# Fitting an antibody to a helical patch on a tetratricopeptide repeat protein

The surface covered by this antibody was a helical face with an exposed isoleucine and two neighbouring phenylalanines, bordered by charged side chains and a short loop. It belonged to a tetratricopeptide repeat protein from fabids.

Target sequence: MLFQVDLLLGKAYSDWGHINDAVSVYDRLISSHPDDFRGYLAKGIILKENGKVGDAERMFIQARFFAPENAKALVDRFARQ

Starting antibody Fv: VH: QVQLQESGPGLVAPSQSLSITCTVSGFDLSKKLLNWVRQPPGKGLEWLGMILGSGQTYYNSALKSRLSISKDNSKSQVFLKMNSLHTDDTARYYCARSKHLFMDYWGQGTTVTVSS VL: DIVLTQSPASLSASVGETVTITCRASGNIYFALAWYQQKQGKSPQLLVYYSDELEDGVPSRFSGSGSGTQYSLKINSLQPDDFGSYYCQHFTVSPLTFGGGTKLEIK

Co-folded model of the target and the binder:
Amino acid sequence: MLFQVDLLLGKAYSDWGHINDAVSVYDRLISSHPDDFRGYLAKGIILKENGKVGDAERMFIQARFFAPENAKALVDRFARQ
Amino acid sequence: QVQLQESGPGLVAPSQSLSITCTVSGFDLSKKLLNWVRQPPGKGLEWLGMILGSGQTYYNSALKSRLSISKDNSKSQVFLKMNSLHTDDTARYYCARSKHLFMDYWGQGTTVTVSS
Amino acid sequence: DIVLTQSPASLSASVGETVTITCRASGNIYFALAWYQQKQGKSPQLLVYYSDELEDGVPSRFSGSGSGTQYSLKINSLQPDDFGSYYCQHFTVSPLTFGGGTKLEIK
């Protein structure tokens, strides 16, 4: 499945309150694209919104490492919220 | 059980190239990160670079012009090549598996001496 | 590149004492810090990751803490087996870097 389609699917599951399904989609993205920051960032956001602050922070660390320089500030803003 | 073992040349002359092989077992190399780290005698640890499961590489900024990391997943081997050796490159060279960018399993290391 | 400055560079302490080793980063590293122990003649071993999480099998007398640019490794009730060198390492951005190390000697 295309990367962008999985990003949107994970977001849709999150909006529907299907958090475990959203996490599973993002885990698939991370497994198939381990150096693309967007999978880590999306998973971090979902985890944080659902009170899993420690697990979210681990994802934001991975996202920041792989993010291009112009996107690191975006990752940092999500990590601080 | 996770194991990593480095194999290198021991003694190399200045200006020559260094090649070290890390042979791994107990995990799937296509799905983990492998790092190279060196330690000059009596000194601290220096990260050299890493290779991701995908084959993407990252390098120490100061050394990247001389370094090449590659792997062969079918042989469970990761390779370090360093060109244009100096006596300052004398060190113990480690390979180490990353657990999310920190190194949870280390090989025993192999000593490389750069001397004429 | 992020530079990690460890202090002290060396430290002597008695069995039973509590010691603290610090790691200062040249920029925010957002808890992306690991600590390693290296005994004389041996490979490094992971102690702590994500600044404060203990690797399995590491005694609970070890603890990590910190935020921003300042991080610490604390060893409560020092044991003879704890002597050796300690290194911090960040993983915030490429390249990964290590601190210069702290040598812990038992008095």

Numbering ran sequentially along each chain, without an antibody scheme. Antibody residues are marked heavy or light, and all others are the target's.

At the start, heavy Met50 and Leu101 and light Ser94 and Leu96 surrounded the target's Phe65. Light Ala32, Tyr50 and Phe91 covered the target's Ile61, while light Glu53 formed a salt bridge with Arg58. Every structure and outcome here was computed, and none was measured in a laboratory.

## Light S94I

In the first trial, light S94I was flagged for lower predicted affinity, so the starting design remained the current lead. Isoleucine lay against Phe65, as serine had. The heavy chain gained contacts with Pro34 and Asp35, but heavy His100 lost its backbone hydrogen bond to Gln62, suggesting that the branched side chain had shifted the fit.

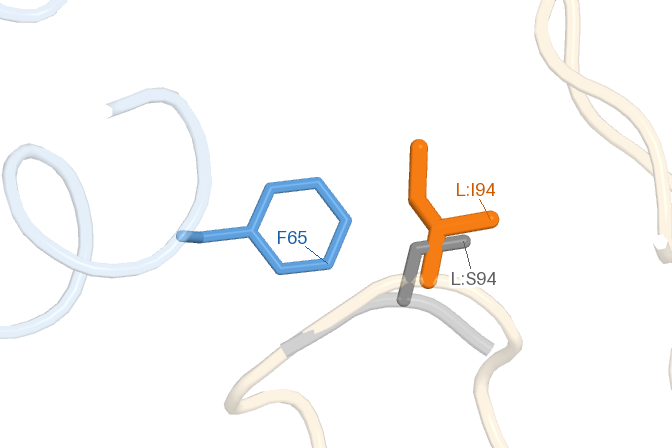
Light S94I beside Phe65, with the old side chain gray, the new one orange and the target blue. Only one of the repeated predictions is pictured each time, with dashes for its possible hydrogen bonds; only those that persist from model to model count as bonds in the text.

## Heavy S54Q + heavy L101A + light Y50F

The predicted effect of heavy S54Q + heavy L101A + light Y50F on binding was strongly negative. Previously, heavy Ser54 had grazed Pro34, heavy Leu101 had met Phe65, and light Tyr50 had covered Arg58 and Ile61. The variant could not be placed reliably, so its contacts offered no explanation.

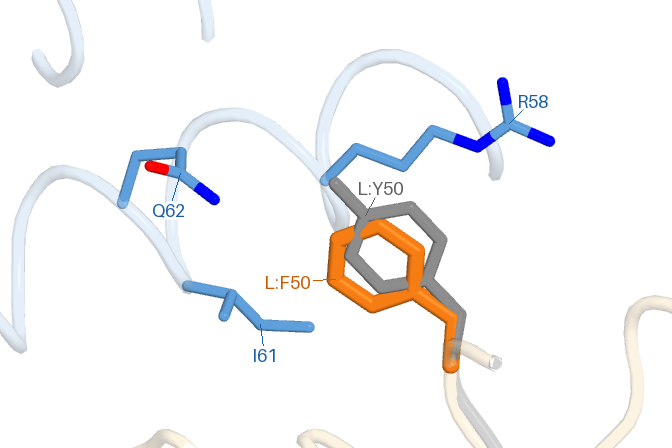
Light Y50F near Arg58, Ile61 and Gln62, with the variant laid onto the earlier pose.

## Heavy H100Q

Binding was modelled for heavy H100Q, which neither helped nor hurt and was set aside. Histidine had made a backbone hydrogen bond to Gln62, whereas glutamine rested against that residue, apparently an even trade.

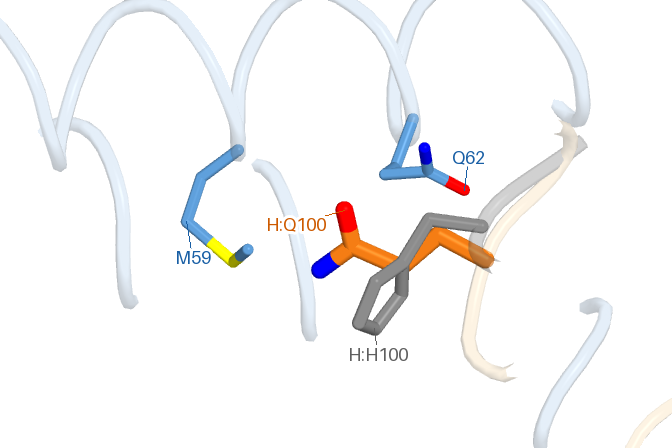
Heavy H100Q beside the target's Met59 and Gln62.

## Heavy H100Q + light Y30S + light T92Y

Predicted affinity went up with heavy H100Q + light Y30S + light T92Y, which became the current lead. Light Tyr30 had leaned on Arg64, but its serine replacement only brushed Ile61. Light Tyr92 took over Arg64, which threonine had scarcely reached; an aromatic ring can lie comfortably along arginine.

Heavy Gln100 again met Gln62, while heavy Leu33 gained Phe66 and heavy Tyr58 gained Phe65. Since heavy H100Q alone had been neutral, the light mutations probably contributed, though neither was isolated.

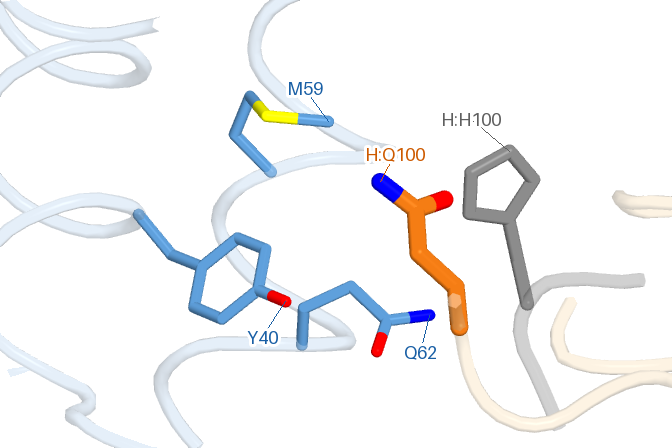
Heavy H100Q with the target's Tyr40, Met59 and Gln62.

## Heavy M50W

Heavy M50W had a large negative effect on predicted binding. Tryptophan kept methionine's contact with Phe65, but heavy Tyr58 and light Ser94 lost theirs. The rigid double ring probably crowded a space that flexible methionine could share.

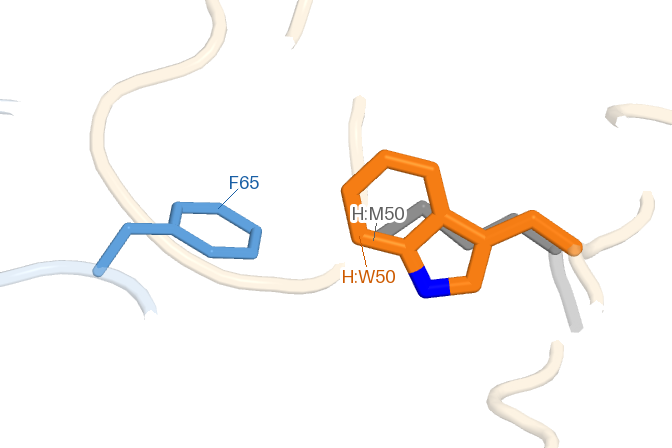
Heavy M50W beside the target's Phe65.

## Heavy L52F

Heavy L52F was evaluated next, and it hurt predicted binding. Phenylalanine touched Asp35 and Phe66 as leucine had, while heavy Tyr58 came away from Phe65. The larger ring may have disturbed its neighbours without finding a new partner.

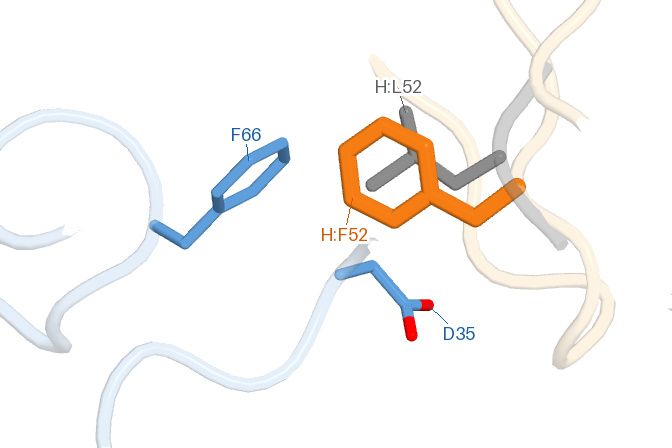
Heavy L52F with the target's Asp35 and Phe66.

## Heavy S54N + light F91N + light V93L

Predicted affinity fell sharply with heavy S54N + light F91N + light V93L. Heavy Asn54 kept serine's hydrogen bond to Asp35 and added Pro34, while light position 93 stayed peripheral. Light Asn91 only skimmed Ile61, which phenylalanine had covered, and light Tyr50 lost a hydrogen bond to Gln62. Reduced hydrophobic cover was a plausible cause, but the mutations were not separated.

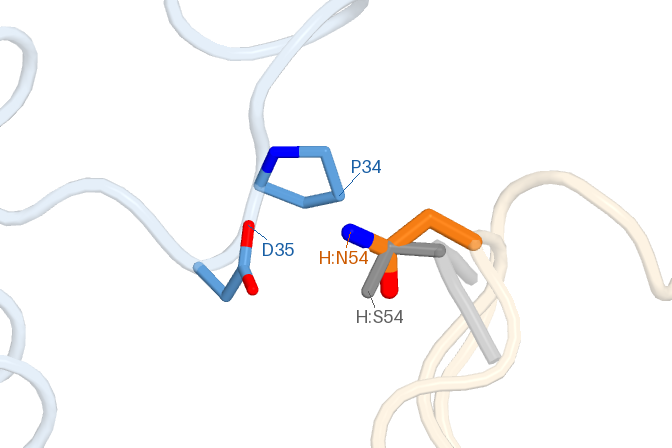
Heavy S54N near Pro34 and Asp35, with the old binder laid onto the new pose.

## Heavy Y58D

The effect of heavy Y58D on computed binding was positive, and it joined the current lead. Tyrosine had rested on Phe65, whereas the shorter, charged aspartate hardly reached it. The contacts did not explain the gain.

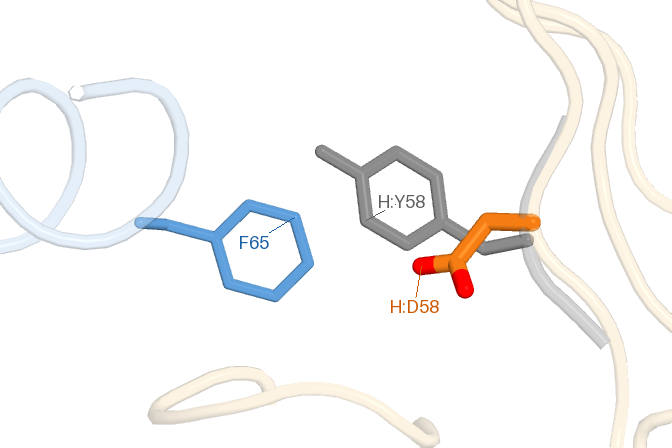
Heavy Y58D beside the target's Phe65.

## Heavy Q100Y + light Y50D + light V93Y

Binding was modelled for heavy Q100Y + light Y50D + light V93Y, which hurt it badly. Heavy Gln100 and light Tyr50 had both hydrogen-bonded to Gln62, with the tyrosine also covering Arg58 and Ile61. Light Val93 had been marginal. Disruption around Gln62 was conceivable, but no dependable pose emerged to show it.

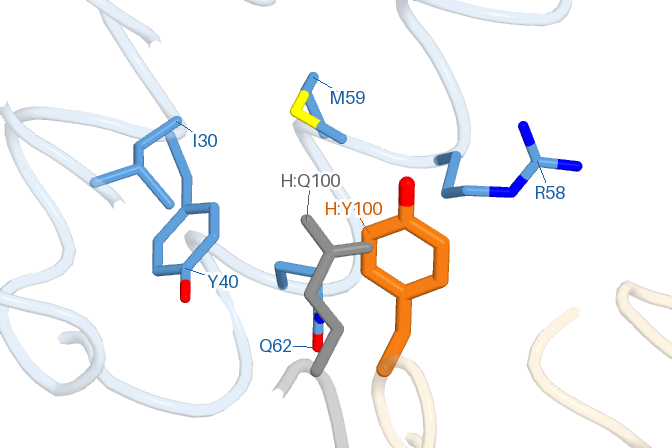
Heavy Q100Y with target residues including Tyr40, Arg58 and Gln62.

## Light Y92L

Light Y92L sent predicted affinity down. In the current lead, the tyrosine only grazed Arg64 and Phe65. Leucine kept just the faint touch on Phe65, although light Phe31 gained Glu57. The ring's reach toward Arg64 may have mattered, but such slight contacts were thin evidence.

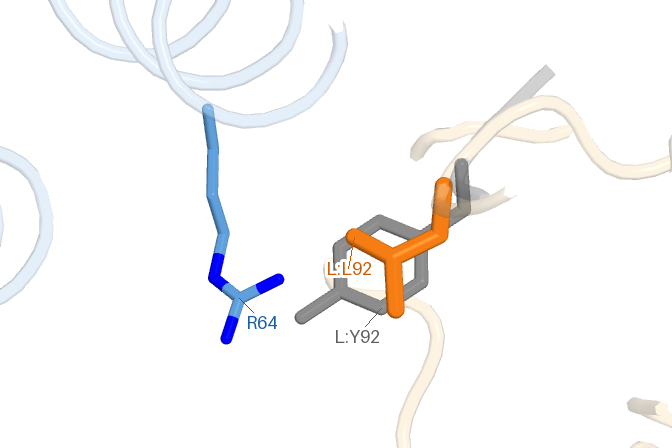
Light Y92L beside the target's Arg64.

## Heavy G53A

The predicted effect of heavy G53A on binding was positive, and it was carried forward. Glycine had scarcely touched Asp35, whereas alanine settled against Pro34. Its methyl group probably supplied a small nonpolar match for the proline ring.

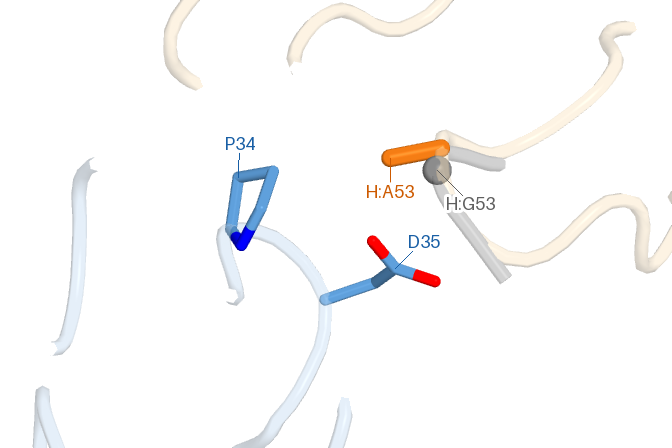
Heavy G53A with the target's Pro34 and Asp35.

## Light F31T

Light F31T neither helped nor hurt modelled binding, and the current lead stood. Both side chains merely brushed Ile61, suggesting that the ring contributed little in this setting.

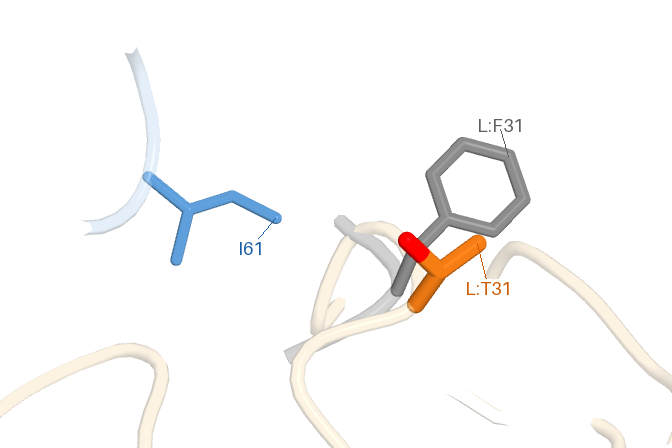
Light F31T beside the target's Ile61.

## Heavy L101G

Heavy L101G was flagged for a steep drop in predicted affinity. Leucine had pressed against both Phe65 and Phe66, while glycine hardly reached Phe65. Nearby contacts rearranged, and heavy Leu52 lost Phe66. Removing the side chain probably left a hollow in the hydrophobic centre.

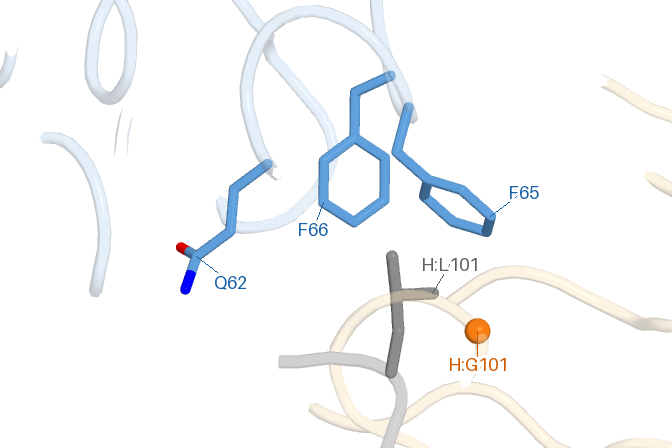
Heavy L101G with the target's Gln62, Phe65 and Phe66.

## Heavy S54K

The effect of heavy S54K on predicted binding was neutral, and it was not kept. Lysine preserved the backbone hydrogen bond to Asp35 but replaced serine's other hydrogen bond with packing. Heavy Ala53 gained a backbone bond to Asp35 as heavy Leu52 lost Phe66, perhaps balancing out.

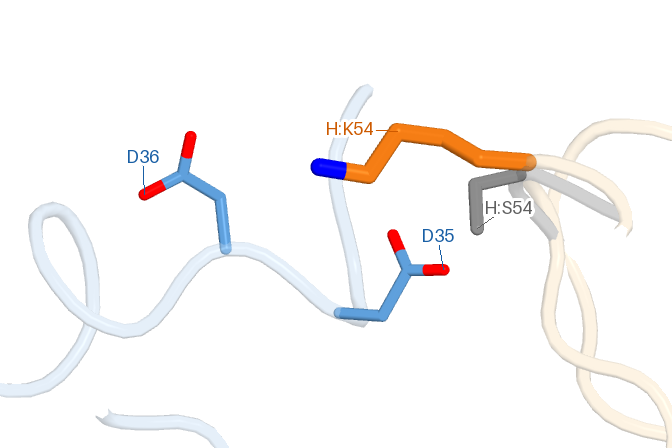
Heavy S54K with the target's Asp35 and Asp36.

## Heavy L33Y + heavy D58G + light Y50H

Binding was computed for heavy L33Y + heavy D58G + light Y50H, which hurt it greatly. Heavy Tyr33 retained Phe66 and exchanged leucine's packing on Pro34 for hydrogen bonds to that residue's backbone and to Tyr40. Heavy Gly58 made no steady contact, and light His50 kept Arg58 but lost Ile61 and Gln62.

Heavy Met50 also left Phe65, and heavy Gln100 lost its backbone bond to Gln62. The new hydrogen bonds apparently could not repay these combined losses.

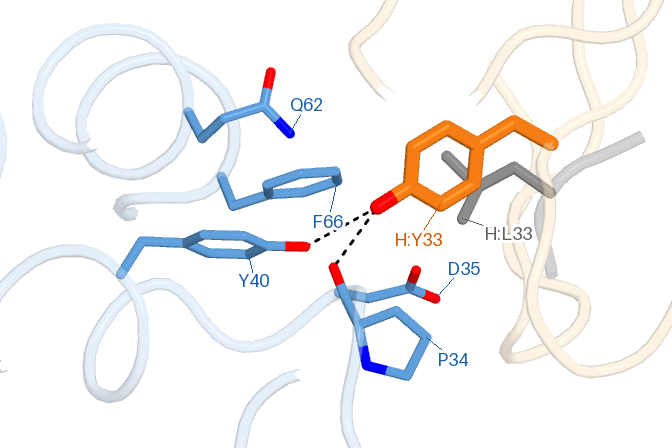
Heavy L33Y with target residues including Pro34, Tyr40 and Phe66.

## What the target wanted

The best design arose in the heavy G53A trial and also carried heavy Y58D and H100Q with light Y30S and T92Y. It was predicted to bind far better than the start, through a confidently modelled interface.

Final sequences: VH: QVQLQESGPGLVAPSQSLSITCTVSGFDLSKKLLNWVRQPPGKGLEWLGMILASGQTDYNSALKSRLSISKDNSKSQVFLKMNSLHTDDTARYYCARSKQLFMDYWGQGTTVTVSS VL: DIVLTQSPASLSASVGETVTITCRASGNISFALAWYQQKQGKSPQLLVYYSDELEDGVPSRFSGSGSGTQYSLKINSLQPDDFGSYYCQHFYVSPLTFGGGTKLEIK

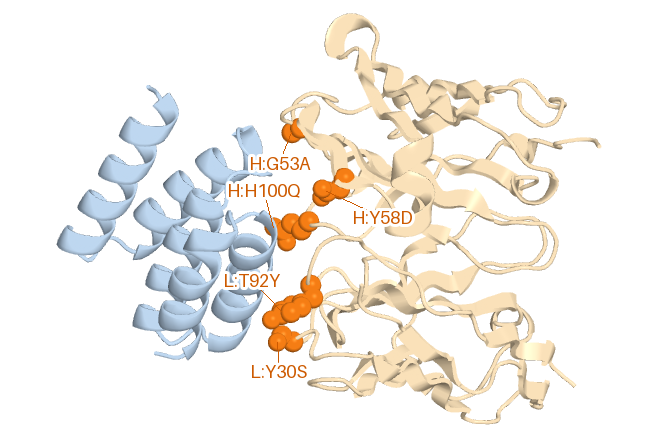
The whole final complex, with the target pale blue, the binder pale orange and side chains that differ from the start as orange spheres.

The predictions favored moderately sized hydrophobic side chains around Phe65 and Phe66: heavy Leu33, Met50, Leu52 and Leu101, with light Leu96 and a small light Ser94 alongside. They favored light Tyr50 and Phe91 as aromatic cover for Ile61, and light Tyr92 beside Arg64.

At the rim, the preferred model paired acidic light Asp52 and Glu53 with the target's Arg58, and hydrogen-bonded light Tyr50 and heavy Gln100 to Gln62. Heavy Ala53 met Pro34, heavy Ser54 bonded to Asp35, and aspartate outperformed tyrosine at heavy position 58.

The predictions argued against adding bulk at heavy positions 50 and 52 or light position 94, and against stripping heavy Leu101. Every variant replacing light Tyr50 or Phe91 also fared much worse, although always alongside other mutations.